Replacements at a modelled nanobody interface with a Bacteroidota carbohydrate-binding protein

The target is a carbohydrate-binding protein from Bacteroidota, possibly a single domain of a longer chain. The binder is a nanobody of 118 residues. Every structure and outcome below is a computational prediction; no binding was measured. Residues are numbered sequentially along each chain, not by an antibody scheme.

Target sequence: MSGVQTENCSEGGLNVGWIDAGDWMAYNSINFPASGTYRIEYRVASISGATLSSDLNSGSIQLGQVTIPATGGWQNWTTVSQTVTINAGTYNFGIYAVTGGWNINWFKIYQ

Starting nanobody: EVQLVESGGGLVQPGGSLRLSCAASGYSISDLNVGWYRQAPGKGREFVAAIFISGSTLYADSVKGRFTISRDNSKNTVYLQMNSLRAEDTAVYYCAAAIRGESFRAYWGQGTQVTVSS

Modelled complex:
């Protein structure tokens, strides 16, 4: 994740901190090996709550918005998720900060 | 470095229309995610609308059906057409743009005032 501040995660791992409104994180070459339903999990923290929107290929496929609950602390991690249908292929995966005030530790994609 | 200049704000009566412009320089608008945000006195910044590099759009529920985001690549400008304006639309409107792959951080303009008042 280029250009993003990293801070140590209280659950072990690198996190991306200080996400503000309008920020857009892009990950190249994310492979979805079969067409079908996927679950995308985001490990996030936000004092006041926030909203993200995910996309493939710079908005060509909008995957939807996900609510981040208020967790009360920058290191108080919770997992939020969305269920999406994606055709097999390799895509650039984007995370857009509809609102700011949150951290992300990781995302994981399950089929 | 992306520079953004908003314009087109002003005083308008309820039910009226305005078109805001966000002129970009230093980078092509076709390679940017661009969003509009607004901030009323004493409130935080609120999402209004975004246009992604692909051309797809996203709107806040409070403006859907009344506002339209668009872009003109030949003028390197993103627009926000605001129709059926209400008093609660009064705010400073900002555009914010993010570049794929260099830095996740959005660049912000200085804002343009929209005042809806009878």
């Amino acid at each position: 994740m280029s250009g993003v501040q990293t801070e140590n995660c209280s659950e072990g791992g690198l996190n991306v901190g200080w996400i503000d409104a309008g920020d857009w994180m892009a990950y190249n070459s994310i492979n979805f090996p079969a067409s079908g339903t996927y679950r995308i999990e985001y490990r996030v923290a936000s004092i006041s709550g926030a909203t993200l929107s995910s996309d493939l290929n710079s908005g060509s496929i909008q995957l939807g918005q996900v609510t981040i609950p208020a967790t009360g602390g920058w290191q108080n991690w919770t997992t939020v998720s969305q269920t999406v249908t994606i055709n097999a292929g390799t895509y650039n995966f984007g995370i857009y900060a509809v609102t700011g005030g949150w951290n992300i530790n990781w995302f994981k994609i399950y089929q | 470095e992306v520079q953004l200049v908003e314009s087109g704000g002003g005083l308008v009566q309820p039910g009226g229309s305005l078109r805001l412009s966000c002129a970009a320089s230093g980078y092509s608008i076709s390679d940017l995610n661009v969003g509009w945000y607004r901030q009323a006195p004493g409130k935080g910044r609120e999402f209004v609308a975004a246009i992604f590099i692909s051309g797809s759009t996203l709107y806040a529920d409070s403006v859907k059906g009344r506002f339209t985001i668009s872009r003109d690549n030949s003028k390197n400008t993103v627009y926000l057409q605001m129709n059926s304006l209400r008093a609660e639309d009064t705010a400073v409107y900002y555009c914010a743009a993010a570049i794929r792959g260099e830095s996740f951080r959005a660049y912000w303009g200085q804002g343009t005032q929209v005042t809806v008042s009878s």

In the starting model, the nanobody covers a target surface built from Trp18 to Ala26, Ser53 to Ser60, and Tyr96 to Val98, with Asn28, Gln62 and Asn92 nearby. From CDR1, Asn33 lies against target Trp24. From CDR2, Phe52 covers Asp55, Ser58, Gly59 and Tyr96, while Ile53 touches Trp24 and Ser58. Ser54 and Ser56 hydrogen-bond along the Ser58 to Gln62 stretch. In CDR3, Phe104 sits among Val4, Asp23 and Met25 and pairs through its backbone with Trp24, and Arg105 forms salt bridges with Asp20 and Asp23. Framework residues Tyr37, Phe47 and Trp108 contribute at the edge. Each mutant is compared with the reference, meaning the best-ranked design at that point, which is at first the starting nanobody.

The first mutant carries Arg100Tyr in CDR3. Arg100 lies against target Trp24 and Asn92 and hydrogen-bonds to Asn28 and Asn92. The mutant is more likely to bind, by the model, and becomes the reference. Tyr100 now rests on Trp24, Ala26, Ser58 and Asn92, and the binder's Phe52 also reaches Trp24. An aromatic ring probably suits this partly nonpolar patch.

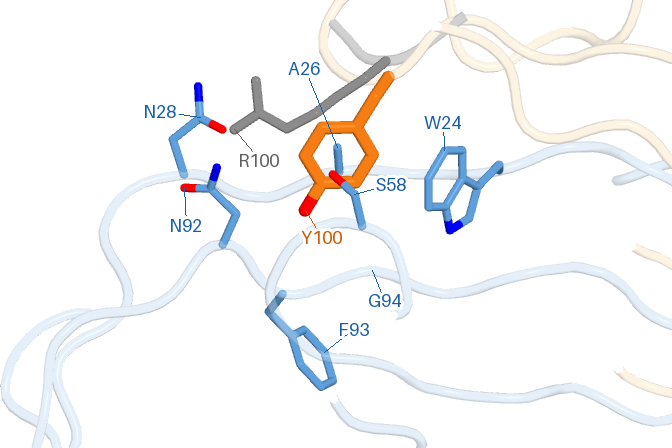
Arg100Tyr, with the old side chain in gray, the new one in orange and target residues, including Trp24, Ala26 and Asn92, in blue. Here and below, any dashes link polar atoms that lie close in one sampled model; the text counts only contacts that most of the models share.

The next mutant joins Ser54Gly + Ile99Lys. Ser54, in CDR2, shares a backbone-to-backbone hydrogen bond with target Ser58, and its side chain bonds to the backbone of Ser58, Gly59 and Ser60. Ile99, in CDR3, has no steady partner. This mutant comes out ahead in the prediction, and both replacements are carried forward. Gly54 keeps the backbone bond to Ser58, Ile53 and Ser56 gain backbone bonds to Ser58 and Gly59, and Lys99 only grazes Trp24. The side-chain bonds of Ser54 therefore seem dispensable, though the gain cannot be divided between the two replacements.

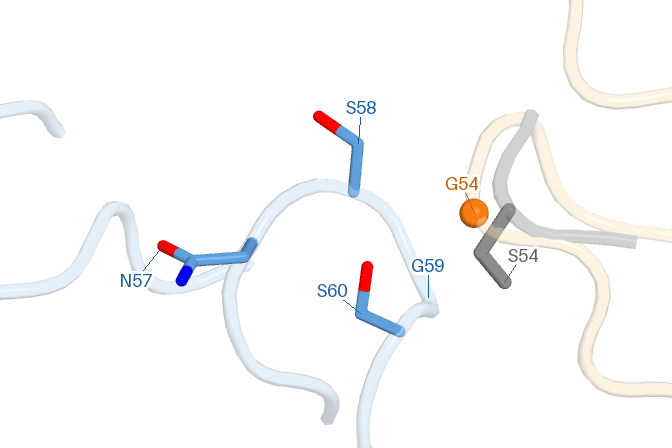
Ser54Gly beside target residues Asn57, Ser58, Gly59 and Ser60.

Gly35Arg + Ala50Leu enlarges two small residues, one in CDR1 and one in CDR2. Gly35 comes only marginally near target Tyr96, and Ala50 lies against it. The mutant is much less likely to bind, by the model, and the reference stands. The predicted placement is too uncertain to describe new contacts. Added bulk near Tyr96, and a charge from Arg35, may be hard to accommodate.

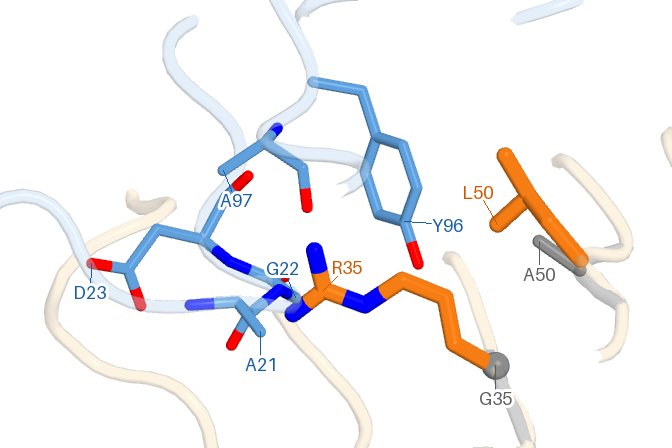
Gly35Arg and Ala50Leu, laid onto the earlier design's pose, near target Gly22, Tyr96 and Ala97.

Phe52Gly + Ile53Thr trims two neighbors in CDR2. Phe52 covers target Asp55, Ser58, Gly59 and Tyr96; Ile53 touches Trp24 and Ser58 and pairs with Ser58 through its backbone. The prediction shows a large loss, so neither replacement is kept. No dependable placement emerges from the model. Removing so much nonpolar surface at once is a likely cause, with the two shares unresolved.

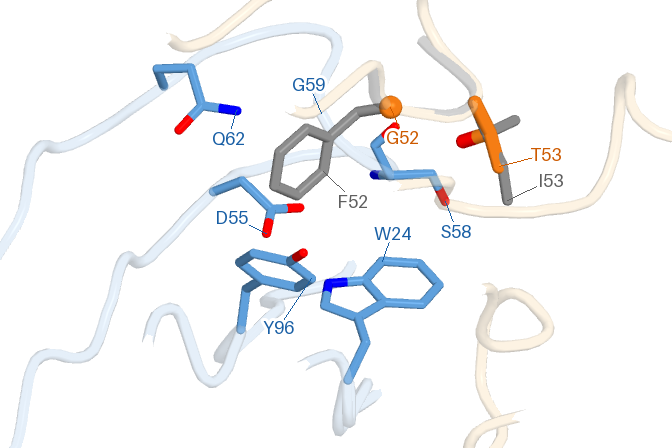
Phe52Gly and Ile53Thr, laid onto the earlier design's pose, near target Trp24, Asp55, Ser58 and Tyr96.

Asn33Met + Gly54Asp pairs a CDR1 change with one in CDR2. Asn33 lies against target Trp24, and Gly54 holds its backbone bond to Ser58. The mutant comes out behind in the prediction, and the reference is unchanged. Met33 touches both Trp24 and Tyr96, but Asp54 gives up the backbone bond and rests on Ser60 instead. Tyr37 also loses its bonds to Tyr96 and the backbone of Ala97. These losses may outweigh the added contact from methionine.

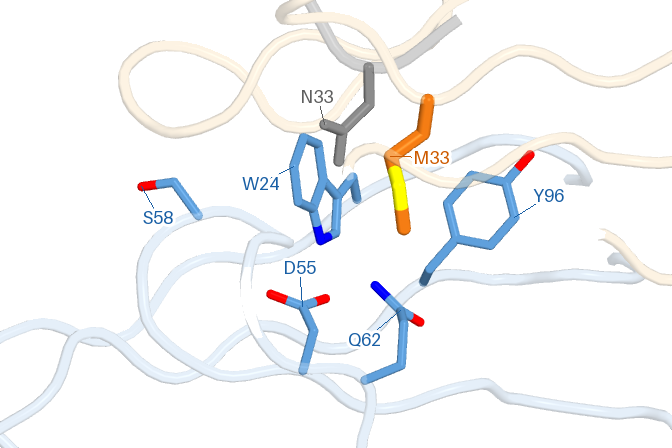
Asn33Met near target Trp24, Ser58 and Tyr96.

Gly55Leu puts a larger, nonpolar side chain in CDR2, where Gly55 makes only fleeting contact with target Gly59. The model calls this mutant about even with the reference, which is retained. Leu55 touches the target no more than glycine does, so its side chain probably points away from the interface.

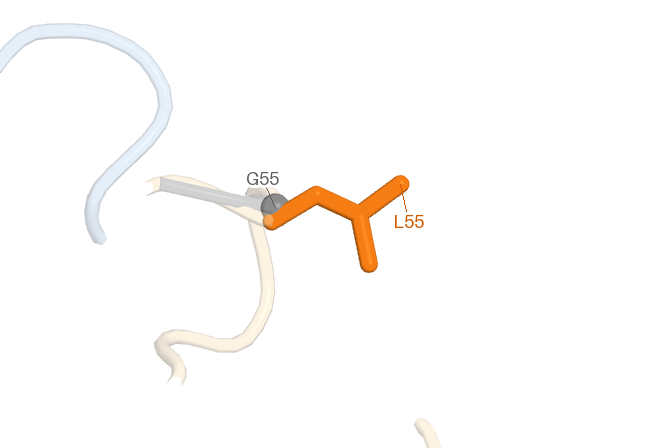
Gly55Leu, with no target residue close enough to be drawn.

Gly55Ser + Leu58Tyr changes the same glycine and a nearby CDR2 leucine. Leu58 lies against target Gln62 and Tyr96. The modelled interface deteriorates badly, and the earlier design remains the reference. Tyr58 reaches Ser53, Gln62, Gly64 and Gln65 and bonds to Gln62 and the backbone of Gly64, yet it no longer touches Tyr96. Tyr100 also loses its bond to Asn92. The added contacts do not account for so large a loss; a poorer fit around the bulkier residue 58 is one possibility.

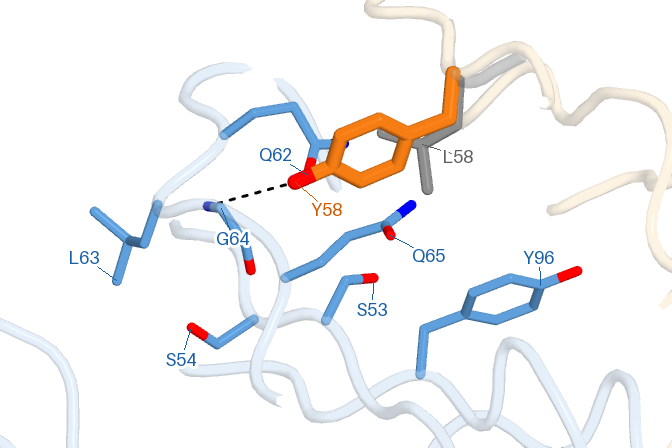
Leu58Tyr near target Ser53, Gln62, Gly64 and Gln65.

Gly35Ser + Gly54Trp adds a small polar group in CDR1 and a large aromatic one in CDR2. Gly35 is near target Tyr96, while Gly54 pairs with Ser58 through its backbone. By the model, this mutant is far less likely to bind, and it is set aside. Ser35 hydrogen-bonds to Tyr96, and Trp54 lies on Ser58 and Ser60 and bonds to the backbone of Asn57. The backbone pairings of residues 54 and 56 are gone, however, which suggests that tryptophan's bulk disturbs this edge.

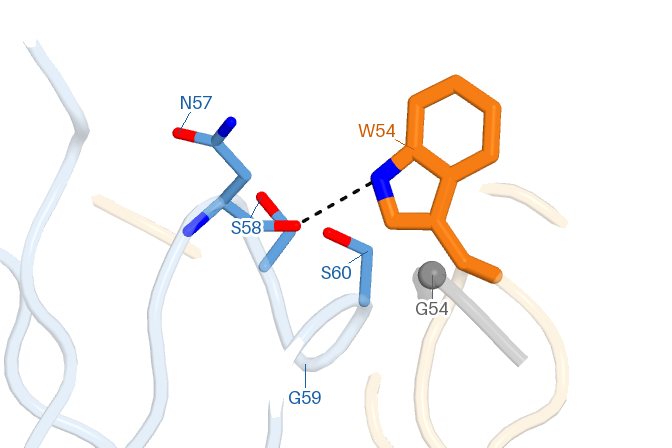
Gly54Trp beside target Asn57, Ser58, Gly59 and Ser60.

Gly54Leu + Phe104Ile joins CDR2 and CDR3. Gly54 again contributes its backbone bond to target Ser58; Phe104 lies against Asp23 and Met25 and pairs through its backbone with Trp24. A large predicted loss follows, leaving the reference in place. Leu54 rests on Ser60, and Ile104 touches Val4, Trp24 and Met25, but the backbone bonds of residues 53, 54, 56 and 104 all disappear. Losing that backbone pairing is a plausible reason, whichever replacement drives it.

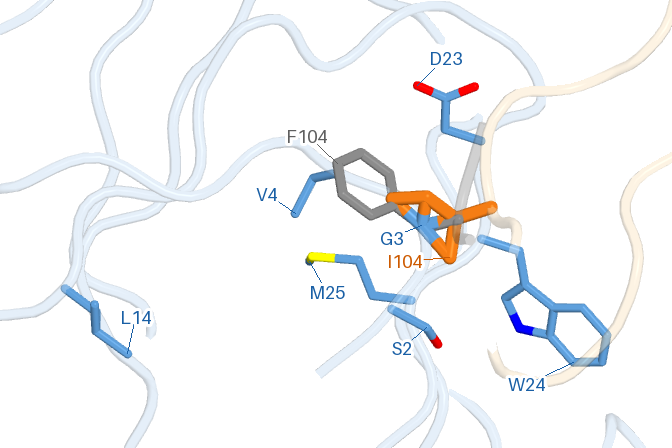
Phe104Ile near target Val4, Asp23, Trp24 and Met25.

Tyr100Arg restores the original CDR3 residue in the current background. Tyr100 lies on target Trp24, Ala26 and Asn92 and hydrogen-bonds to Asn28 and Asn92. The prediction hardly separates this mutant from the reference, and Tyr100 stays. Arg100 only skims Trp24 and Ser58. The contacts do not explain why so little is lost; the benefit of tyrosine seen earlier may depend on its surroundings.

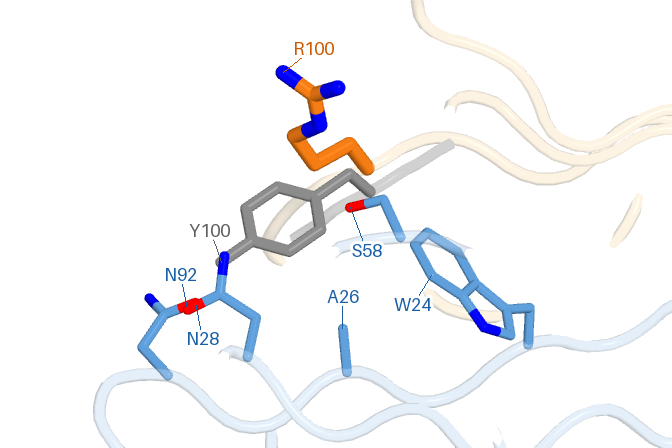
Tyr100Arg near target Trp24, Ala26, Asn28, Ser58 and Asn92.

Tyr100Phe removes only the hydroxyl from the same side chain, which has the contacts just described. The outcome is again level with the reference, and tyrosine is retained. Phe100 keeps its place against Trp24, Ala26, Asn28 and Asn92 without the hydrogen bonds. Those bonds appear to add little here.

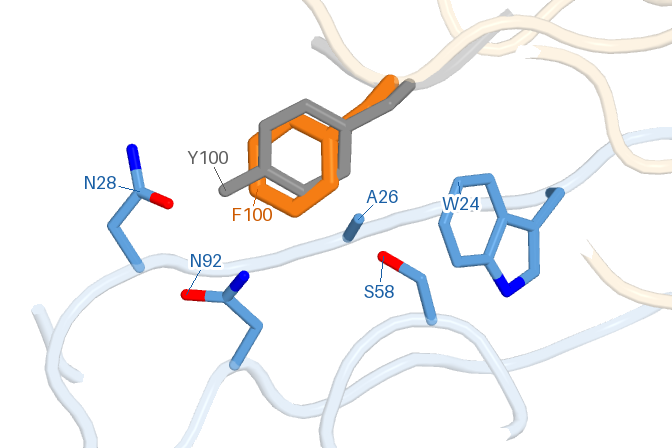
Tyr100Phe near target Trp24, Ala26, Asn28 and Asn92.

Phe104Tyr adds a hydroxyl to the CDR3 ring that rests on target Asp23 and Met25 and pairs through its backbone with Trp24. The model sees no meaningful change, and the reference keeps phenylalanine. Tyr104 preserves all of those contacts, also touches Val16, and bonds to the backbone of Gly17. The retained ring probably matters more than the extra polar contact.

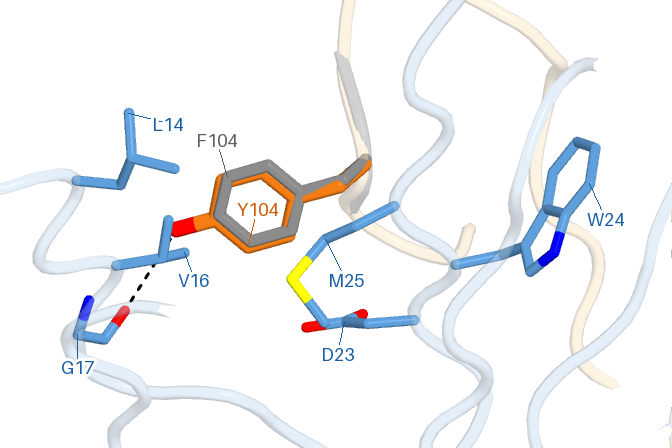
Phe104Tyr near target Val16, Gly17, Asp23 and Met25.

Ser56Gln + Arg105Met alters two polar positions. Ser56, in CDR2, bonds to target Gly59 and Gln62. Arg105, in CDR3, bonds to the backbone of Trp18 and forms a salt bridge with Asp23. This mutant falls far behind in the prediction and is not adopted. Its placement is too unsure for new contacts to be read. Methionine cannot replace arginine's charge opposite Asp23, a likely contributor, but the effect of Gln56 is not separated.

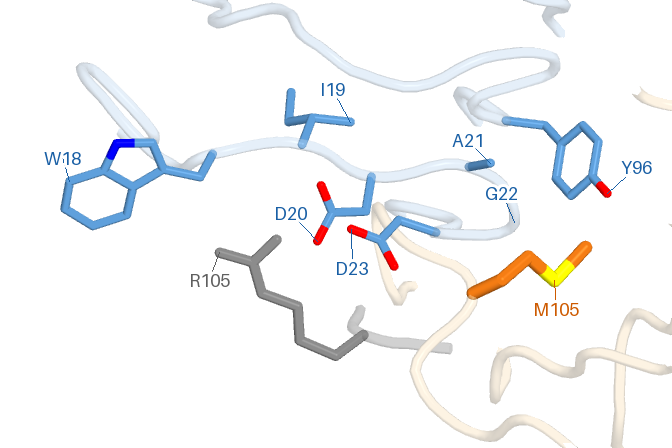
Arg105Met, laid onto the earlier design's pose, near target Trp18, Asp20 and Asp23.

Asn33Phe places an aromatic ring in CDR1 where Asn33 lies against target Trp24. Alone, this replacement makes binding much less likely, by the model, so Asn33 remains. Phe33 touches both Trp24 and Ser58, but Ile53 loses its contact with Trp24. The larger ring may crowd out its neighbor.

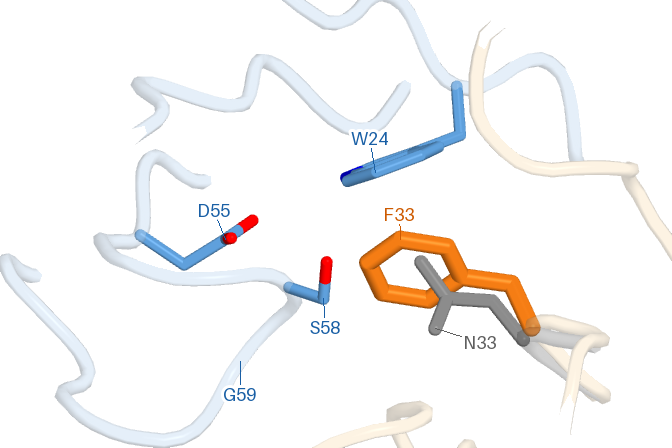
Asn33Phe near target Trp24, Asp55, Ser58 and Gly59.

Phe52Met exchanges the CDR2 ring for a flexible nonpolar chain. Phe52 covers target Asp55, Ser58, Gly59 and Tyr96. The modelled interface deteriorates sharply, and Phe52 is kept. Met52 still touches Asp55, Gly59 and Tyr96, losing only Ser58. Because most contacts survive, the rigid aromatic shape itself may be important.

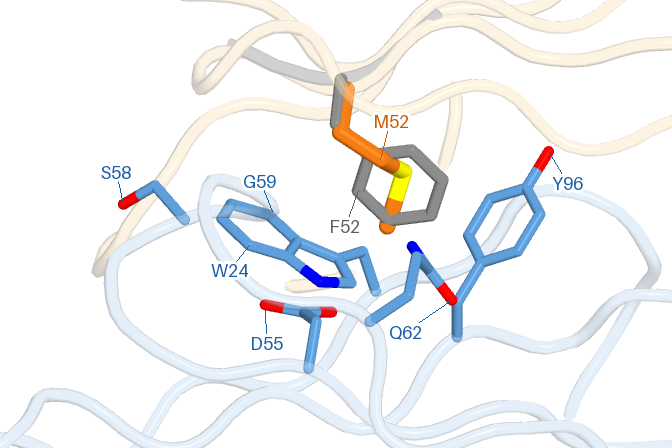
Phe52Met near target Asp55, Ser58, Gly59 and Tyr96.

Ala98Leu + Phe104Leu changes two CDR3 positions. Ala98 barely meets target Gly22 and Trp24; Phe104 has the Asp23, Met25 and Trp24 contacts described above. The mutant is much less likely to bind, by the model, and the reference holds. Leu98 gains contact with Asp23 and Trp24, but Leu104 retains only a weak touch on Asp23 and loses the backbone bond to Trp24. Loss of the aromatic ring may contribute, though Leu98 could also be involved.

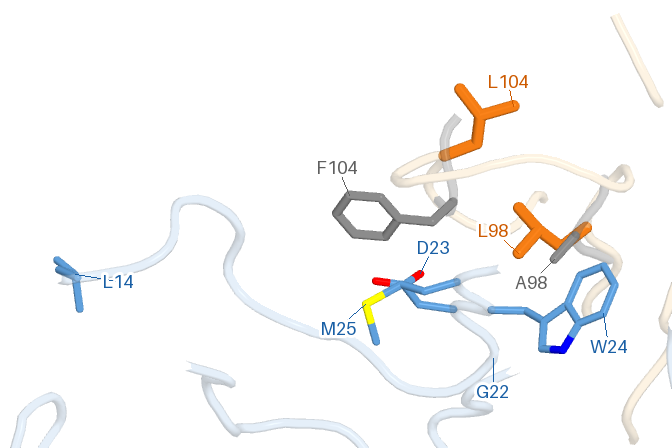
Ala98Leu and Phe104Leu near target Gly22, Asp23, Trp24 and Met25.

Ala50Phe + Lys99Trp introduces two aromatic side chains. Ala50, in CDR2, lies against target Tyr96, and Lys99, in CDR3, scarcely meets Trp24. The prediction shows a plain loss, and neither replacement is retained. Phe50 still touches Tyr96 and Trp99 gains nothing firm, while Phe52 loses Tyr96 and Ile53 loses Trp24. Extra bulk may be displacing useful neighbors, but its source is unresolved.

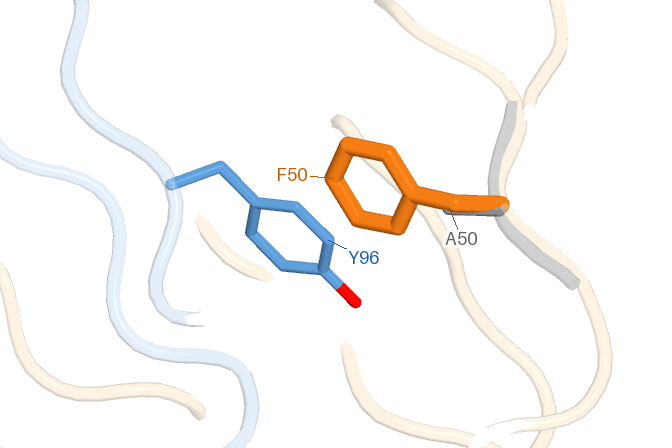
Ala50Phe against target Tyr96.

Ile53Trp + Leu58Tyr enlarges two CDR2 residues. Ile53 touches target Trp24 and Ser58 and pairs with Ser58 through its backbone; Leu58 lies against Gln62 and Tyr96. This mutant is far less likely to bind, by the model, and the reference is unchanged. No reliable placement is available for the new side chains. Both are larger than those they replace, so crowding is plausible.

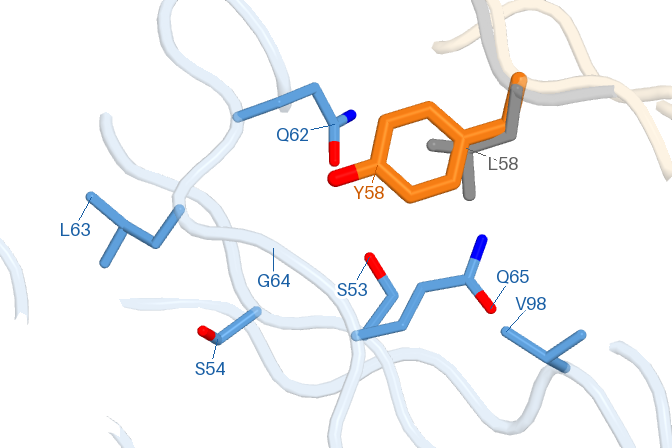
Leu58Tyr, laid onto the earlier design's pose, near target Ser53, Gln62, Gly64 and Gln65.

The best-ranked design therefore carries Ser54Gly, Ile99Lys and Arg100Tyr. Its predicted advantage over the starting nanobody is large, and its modelled interface is well defined.

Final nanobody: EVQLVESGGGLVQPGGSLRLSCAASGYSISDLNVGWYRQAPGKGREFVAAIFIGGSTLYADSVKGRFTISRDNSKNTVYLQMNSLRAEDTAVYYCAAAKYGESFRAYWGQGTQVTVSS

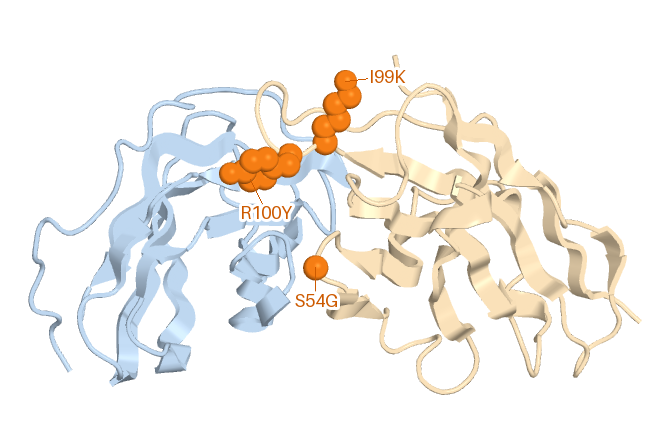
The whole final complex, with the target in pale blue, the binder in pale orange and the side chains changed from the start as orange spheres.

Taken together, the predictions favor a binder that sets a nonpolar CDR2 surface against target Trp24, Ser58 and Tyr96. Position 52 favors phenylalanine: methionine alone brings a large predicted loss. Ile53 and Leu58 are best kept, although their replacements were tried only in combinations. Position 54 favors glycine, which keeps the backbone bond to target Ser58; aspartate, tryptophan and leucine all lose it in mutants that fare worse, each with a second replacement present.

Asn33 should stay modest in size, since phenylalanine alone is strongly disfavored. Small residues at 35 and 50 also look prudent, with the same caution about paired changes. In CDR3, position 104 favors an aromatic ring near target Asp23 and Met25, with phenylalanine and tyrosine about equal. Arg105 offers a positive charge to target Asp23 and is worth keeping, though its loss was not tested alone. Position 100 is more forgiving: in the final background, tyrosine, phenylalanine and arginine rank about the same. Position 55 tolerates leucine but gains nothing from it. Above all, the predictions advise against adding bulk merely to collect contacts, because several mutants gain contacts and still fall well behind.